# Editing a minibinder against a diguanylate cyclase

This site on a diguanylate cyclase from Bdellovibrionales poses a problem of mixed chemistry. Hydrophobic side chains lie among charged and polar ones, spread over helices and loops. A binder has to cover the oily surface while leaving nearby polar groups either a partner or access to water.

Target sequence: MEQEPKRILIVEDDPNSREVLVESLNRPEYAIQAASDAEEAYAKVKAWQPHLVVTDHDMPEVSGLELLKNLRQNQIYTTVIFVSGRTDSKTVAEVLRSGADDFVRKPFRLDELQARVEVALRHNEAHRELFEANSKLQELVDRDYLTGLYNMRSIYEKIEYELKRCIRTDEQMACVMLDMDHFKTVNDDNDHLFGSFVLKEVGRLITENIRDVDFAARYGGDEFLVVLSSTTDEGVVTFCERVRALIEAHEFRDGDNFIQLTVSLGYSMSGQIKEPDARTLVRTADHALYEAKNAGRNRIAKAD

Starting minibinder, 67 residues: PPYNLSKGEQEAYYEKLNQAVELYFKLRIELKKVFGPLPPEIQEFFSFFAKFLKEGFKIFREIEESQ

Predicted structure:
Amino acid sequence: MEQEPKRILIVEDDPNSREVLVESLNRPEYAIQAASDAEEAYAKVKAWQPHLVVTDHDMPEVSGLELLKNLRQNQIYTTVIFVSGRTDSKTVAEVLRSGADDFVRKPFRLDELQARVEVALRHNEAHRELFEANSKLQELVDRDYLTGLYNMRSIYEKIEYELKRCIRTDEQMACVMLDMDHFKTVNDDNDHLFGSFVLKEVGRLITENIRDVDFAARYGGDEFLVVLSSTTDEGVVTFCERVRALIEAHEFRDGDNFIQLTVSLGYSMSGQIKEPDARTLVRTADHALYEAKNAGRNRIAKAD
Amino acid sequence: PPYNLSKGEQEAYYEKLNQAVELYFKLRIELKKVFGPLPPEIQEFFSFFAKFLKEGFKIFREIEESQ
Repeated sequence: MEQEPKRILIVEDDPNSREVLVESLNRPEYAIQAASDAEEAYAKVKAWQPHLVVTDHDMPEVSGLELLKNLRQNQIYTTVIFVSGRTDSKTVAEVLRSGADDFVRKPFRLDELQARVEVALRHNEAHRELFEANSKLQELVDRDYLTGLYNMRSIYEKIEYELKRCIRTDEQMACVMLDMDHFKTVNDDNDHLFGSFVLKEVGRLITENIRDVDFAARYGGDEFLVVLSSTTDEGVVTFCERVRALIEAHEFRDGDNFIQLTVSLGYSMSGQIKEPDARTLVRTADHALYEAKNAGRNRIAKAD
Repeated sequence: PPYNLSKGEQEAYYEKLNQAVELYFKLRIELKKVFGPLPPEIQEFFSFFAKFLKEGFKIFREIEESQ
């Protein structure tokens, strides 16, 4: 059961009618603010995040429908009720088809308005709960639970999205495939818990060395994929050498168990591929990784 | 000071507030059809009407709180 008052924003240009609407909805379970126009209303939505907006359709300058369109661009759902003296069927249909949650005619009865507000607030709560649950479910579906990095399944979609953005902005991106040298030996000589610890540590080291716009995934058992957005060849080499050196110098210690290991890295640039897509970009980086391993491991290779 | 009202009297008072809010918007709509932008004298009437309603709601909330 929620304990905080539900936030209601009333939008009405006439100051007397605004006061009447505020008083009509003045109850202990609600927190009420008012706005005299759509501009003030939108500013208050951003700052105060009301659960419900109660707005007139016909306002000078910017209509309630334009306010609604702006509100529907927000990620957090704001429930919207129109209260209007314009009751022709075309107007009501237009309002509802534009995404309003309800329409109340002026003149109205207080008990009807209050009941529709209660329904609208219940609808808002359901929307917010569903959005939160879906976000948590998506996180579980997209992430490797051991490392917290993206999983192999989800990383391809993210690469495709970023690739389209880079093409649009005339920028390059890179894919870096990283493989831990001789990791099977680490598992064979120690238990699986220590191997899992090492994987967590590598994931952490990668996460700490990428920007907010970059992403990383656990691509396989001992393979990691890093996506560097808006970068250059020199930037990629600098990143790869930093991570390679960091891992080489790192002591993987869990209690009395410890090991040092190295990584091999292969990378590809979007600009080196005609009509690049995620599959080709990753495959090209993987081929470069293979060359790094054949050249003696603990090194970086660029795809041809 | 009618703050000691029976439940039936409280319900009747609320119904009169309901009717007054209805009348406020009904009159405003009808008068805007006649005059377009409302003349200052009519705007003053609606200002008085809104103040009357505000006080009526305030009294009703005081009665509710005393229960």

The target's V20, L21, P107, F108 and L110 form the hydrophobic patch, bordered by acidic D14, E19 and E23, polar N16 and S17, and basic K106 and R109. The binder's first helix lays V21, Y24 and F25 across this surface, and its second adds L53, K54, F57 and R61.

All structures and effects here come from computing and comparing models of the interface, not from measurement. Each variant is built on, and judged against, the best design so far, called the baseline.

## The edges of the patch

The bottom line on E22Q is a large improvement in predicted binding. The binder's E22, in the first helix, rests against target P107 and R109 and forms a salt bridge with the latter. Glutamine gives up that bridge, keeps both packing contacts and also reaches target F108. A neutral amide is cheaper to bury than a carboxylate, which may suit this partly hydrophobic loop. The E22Q variant becomes the baseline.

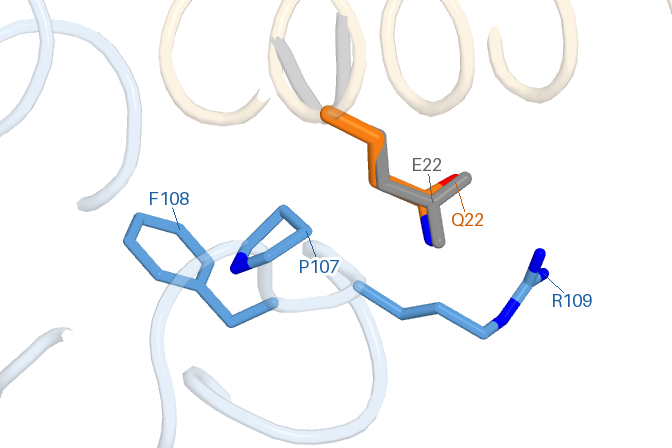
E22Q beside target P107, F108 and R109, with the old side chain in gray, the new one in orange and target residues in blue. Each close-up shows one of several predicted models, with close polar atoms joined by dashes; a bond that most other predictions lack is treated as absent in the text.

Next to the baseline, the Q43E variant is predicted to bind far worse. Q43, in the binder's second helix, only grazes target D14 and N16. Glutamate puts a negative charge close to that aspartate, so repulsion is the likely cause. The edit is dropped.

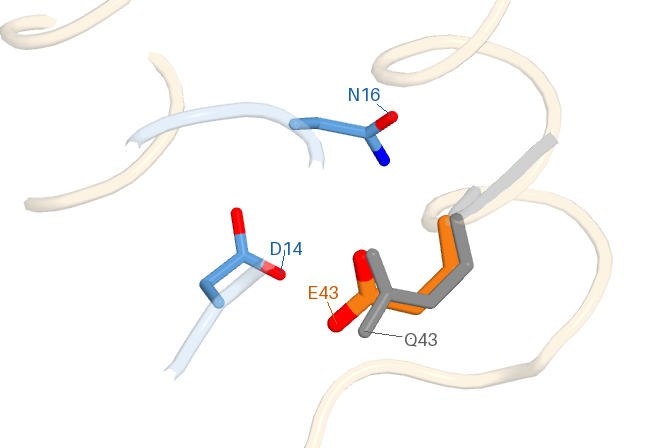
Q43E with target D14 and N16.

Our model estimates that Y14F leaves binding about the same. In the baseline, this first-helix tyrosine leans on target L110, and phenylalanine does likewise. The ring appears sufficient for that contact, but removing the hydroxyl brings no clear gain, so Y14 stays.

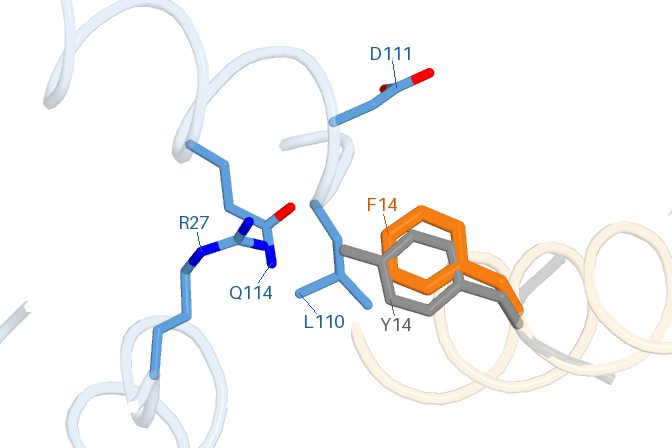
Y14F with target R27, L110, D111 and Q114.

## The central patch and the neighboring D14 and S17 of the target

Set against the baseline, Y24I/F25M/R61W shows far inferior predicted binding. In the binder's first helix, Y24 covers target N16, S17 and V20 and hydrogen bonds to both the backbone and side chain of S17. Its neighbor F25 spans target S17, V20, L21 and the loop from K106 to F108. In the second helix, R61 pairs with target E23 and touches N26.

The variant cannot be placed reliably, so its contacts are unknown. Losing the central rings and a salt bridge could well undo the interface, though no single edit can be blamed. None is kept.

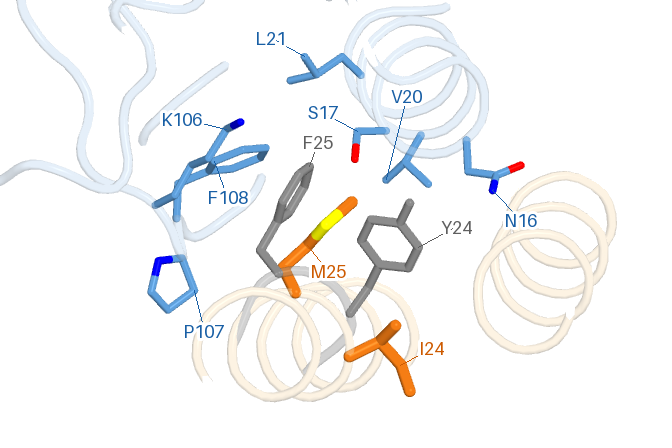
Y24I and F25M, overlaid on the baseline pose, with target N16, S17, V20, L21 and K106 to F108.

With F46Y/S47M/F57N introduced, predicted affinity falls sharply. All three sit in the binder's second helix, where F46 and S47 merely brush target N16 and F57 lies against target E23, S24 and L110. No dependable binding arrangement emerges. A short polar asparagine would probably cover that leucine poorly, but the other edits may contribute. The baseline stands.

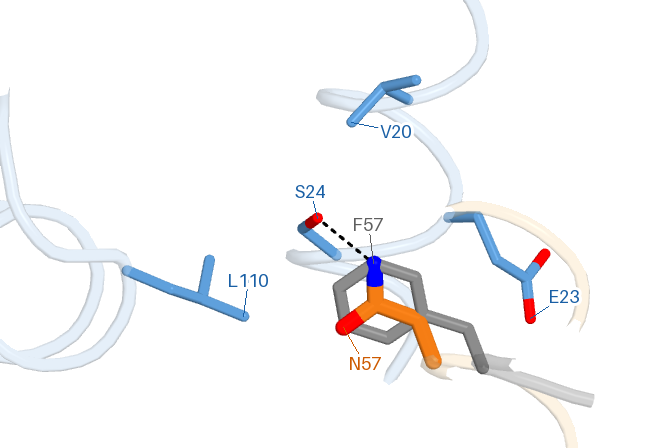
F57N with target V20, E23, S24 and L110.

For R28Q, the verdict is poorer predicted binding. R28, in the binder's first helix, lies against target D14 and forms a salt bridge with it. Glutamine instead hydrogen bonds to target S17, while binder N18 gains a hydrogen bond to target D111. These additions apparently do not repay the loss of contact with D14, and the edit is set aside.

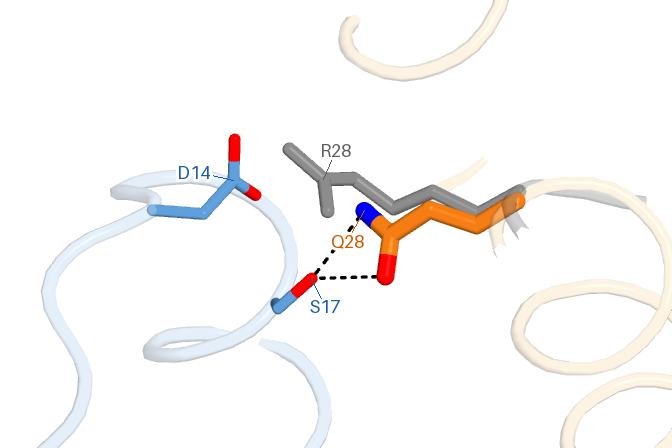
R28Q with target D14 and S17.

Compared with the baseline, Y24T is expected to bind far more weakly. Threonine still touches target V20, but loses the tyrosine's packing against target N16 and S17 and its hydrogen bonds to the serine. Binder F46 settles against N16 without making up the difference. Both side chains carry a hydroxyl, so the ring's reach and surface seem to be what matters. Y24 remains.

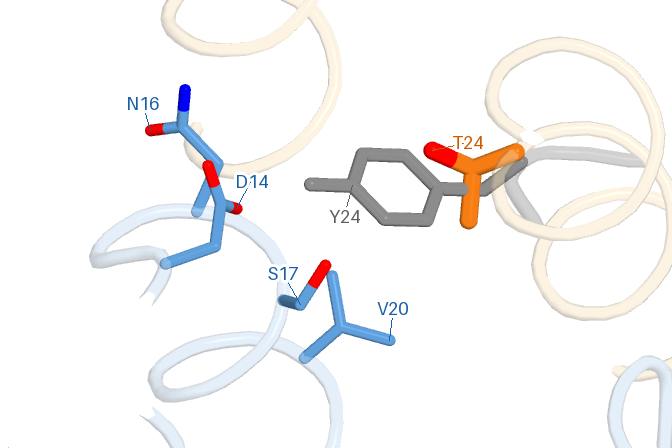
Y24T with target D14, N16, S17 and V20.

The model estimates that F57P greatly diminishes binding. The ring that met target E23, S24 and L110 is gone, and the binder's position becomes uncertain. Proline also lacks the backbone NH needed for helical hydrogen bonding, so it may distort the second helix as well. It is not carried forward.

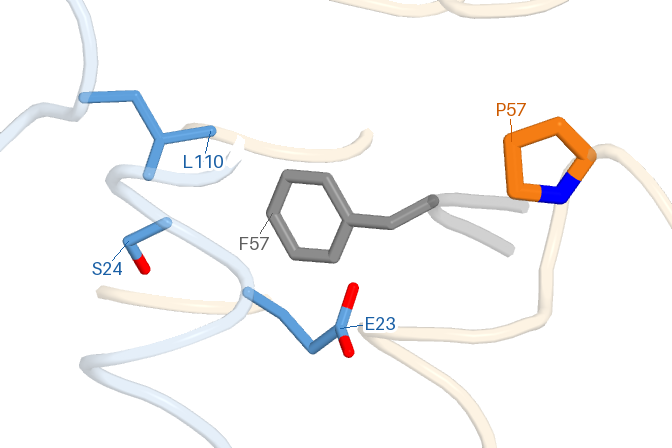
F57P, overlaid on the baseline pose, with target E23, S24 and L110.

When Y24E/A50M/L53R is weighed against the baseline, its computed binding is far inferior. Besides removing the tyrosine, it changes second-helix A50, which touches target N16, and L53, which touches target V20. The model finds no trustworthy fit. Placing charges at positions that covered a valine is plausibly costly, although the edits cannot be separated. All are discarded.

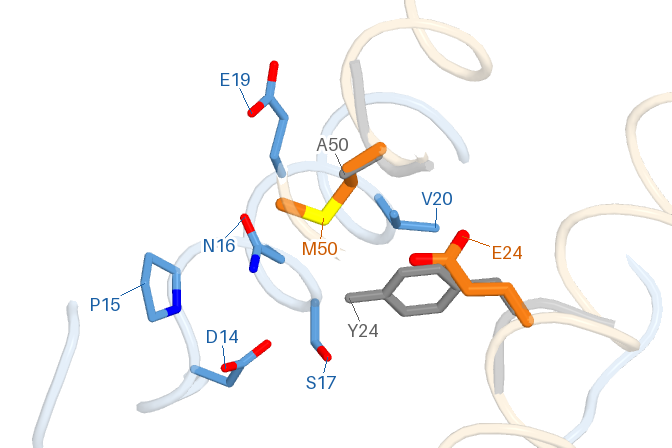
Y24E and A50M, overlaid on the baseline pose, with target D14 to S17, E19 and V20.

## Along the target helix from N16 to S24, and its flanks

With P2K/R28H/F57M in place, predicted affinity rises. Binder position 2 lies in a loop and has no lasting target contact before or after. H28 stays against target D14, with a hydrogen bond replacing the salt bridge. M57, flexible and still hydrophobic, meets target E23, S24 and L110 as phenylalanine did.

Other contacts shift too. Binder Y14 now touches target D111 and hydrogen bonds to its backbone, and binder L17 reaches target L110. Binder V21 releases target V20 and F108, and binder F25 releases target L21. The gain may reflect this reseating and cannot be assigned to one edit. All three join E22Q in the new baseline.

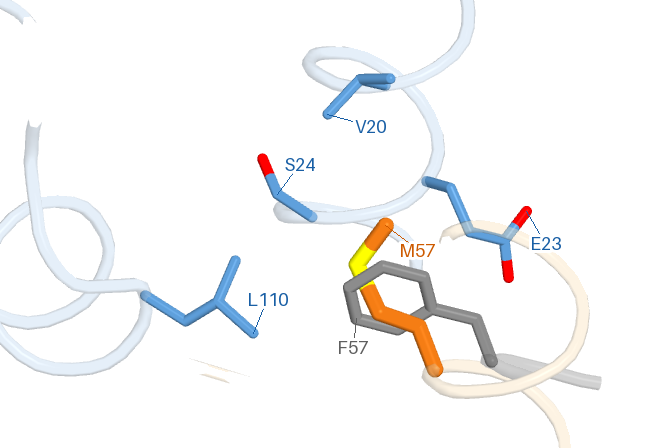
F57M with target V20, E23, S24 and L110.

The upshot of L17M/F46I/K54R is much poorer predicted binding. In the first helix, M17 only skims target L110, where leucine packed against it. In the second, I46 remains at the fringe of target N16, while R54 keeps the lysine's salt bridge to target E19 and contact with E23, adding packing against E19.

Binder Y14 trades its hydrogen bond to target D111 for one to Q114, and binder Q43 loses its hydrogen bonds to target N16. Binder Q22 and K26 gain contact with target R109 and P107, respectively. The losses may outweigh the gains, but the responsible edit is unclear. The baseline is unchanged.

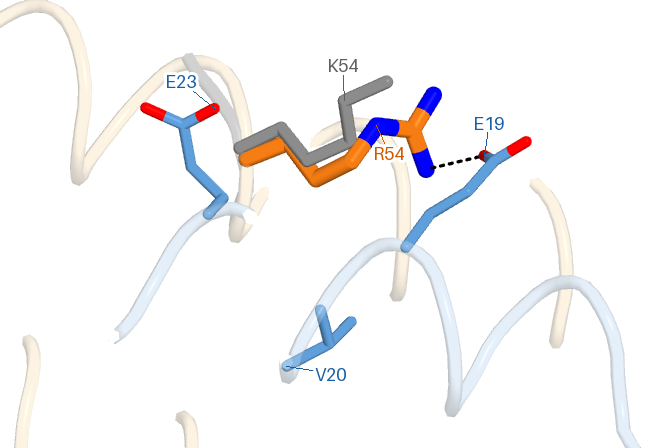
K54R with target E19, V20 and E23.

Beside the baseline, A50K is modelled to bind about equally well. Alanine touches only target N16, whereas lysine also reaches V20 and forms a salt bridge with E19. Exposed salt bridges often yield little once desolvation and lost flexibility are paid for, which may apply here. A50 is retained.

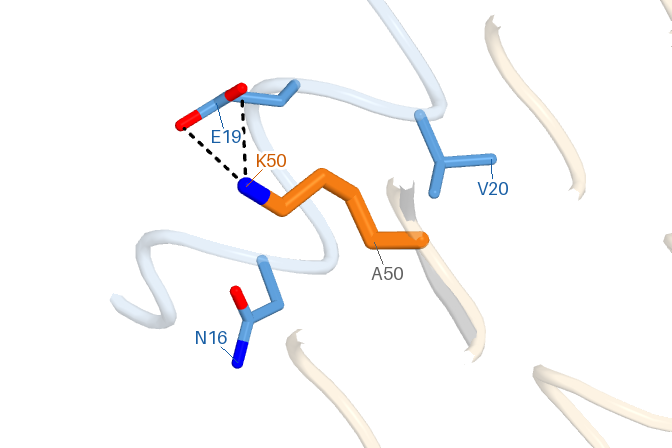
A50K with target N16, E19 and V20.

By the model's estimate, A50Y weakens binding. Tyrosine lies against target E19 and V20 but leaves N16, and binder M57 loses contact with target S24. Since lysine is tolerated, length alone is an unlikely explanation, and the rigid ring may instead nudge the second helix out of place. Alanine stays.

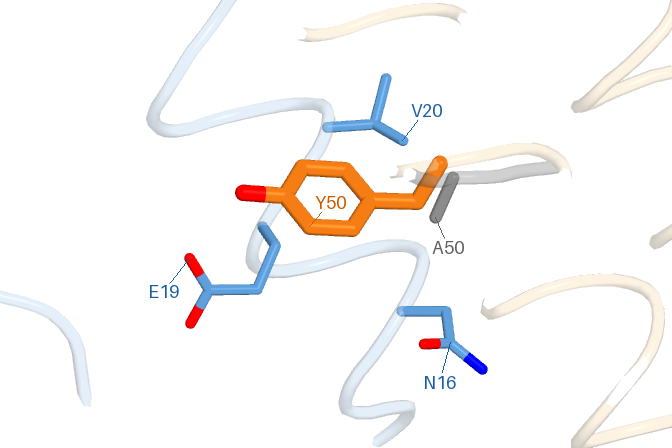
A50Y with target N16, E19 and V20.

Judged against the baseline, Y24S/K26F/S47L has far inferior predicted binding, and its placement is too uncertain to assign contacts. Beforehand, first-helix K26 and second-helix S47 make only glancing contact with target P107 and N16, respectively. Serine is probably too short to replace Y24 against target N16, S17 and V20, consistent with Y24T, though the other edits may share the blame. The variant is dropped.

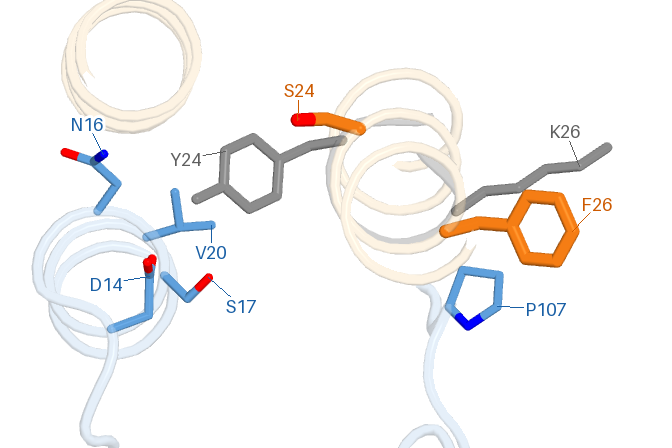
Y24S and K26F, overlaid on the baseline pose, with target D14, N16, S17, V20 and P107.

## The whole interface

The best design overall is P2K/E22Q/R28H/F57M. It is predicted to bind far better than the start, with a confidently modelled interface.

Final sequence: PKYNLSKGEQEAYYEKLNQAVQLYFKLHIELKKVFGPLPPEIQEFFSFFAKFLKEGMKIFREIEESQ

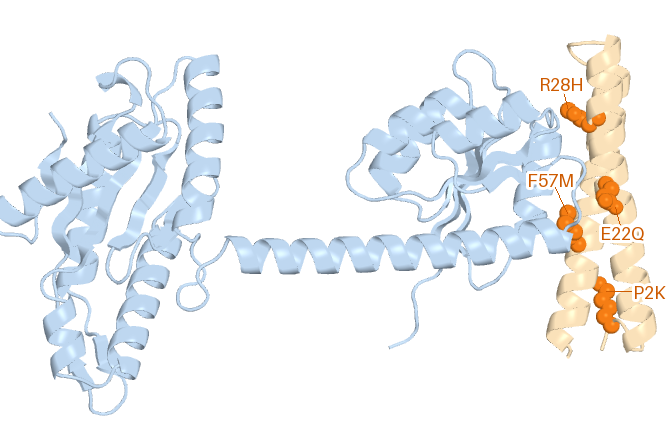
The final complex, with the target in pale blue, the binder in pale orange and the side chains changed by P2K/E22Q/R28H/F57M as orange spheres.

The predictions favor a binder centered on Y24, whose ring covers target V20 and whose hydroxyl reaches S17. Binder F25 and L53 extend the hydrophobic cover, while L17, V21 and a sizeable nonpolar residue at 57, methionine or phenylalanine, surround target L110.

At the rim, they favor neutral glutamine over glutamate at binder position 22, and a side chain at 28 that engages target D14, as histidine and arginine do. Binder E15, K54 and R61 retain salt bridges to target R109, E19 and E23, though their individual worth is untested. Binder position 50 accepts alanine or flexible lysine. The changes they disfavor in the binder are a shorter side chain at 24, negative charge at 43, a bulky ring at 50 and proline at 57.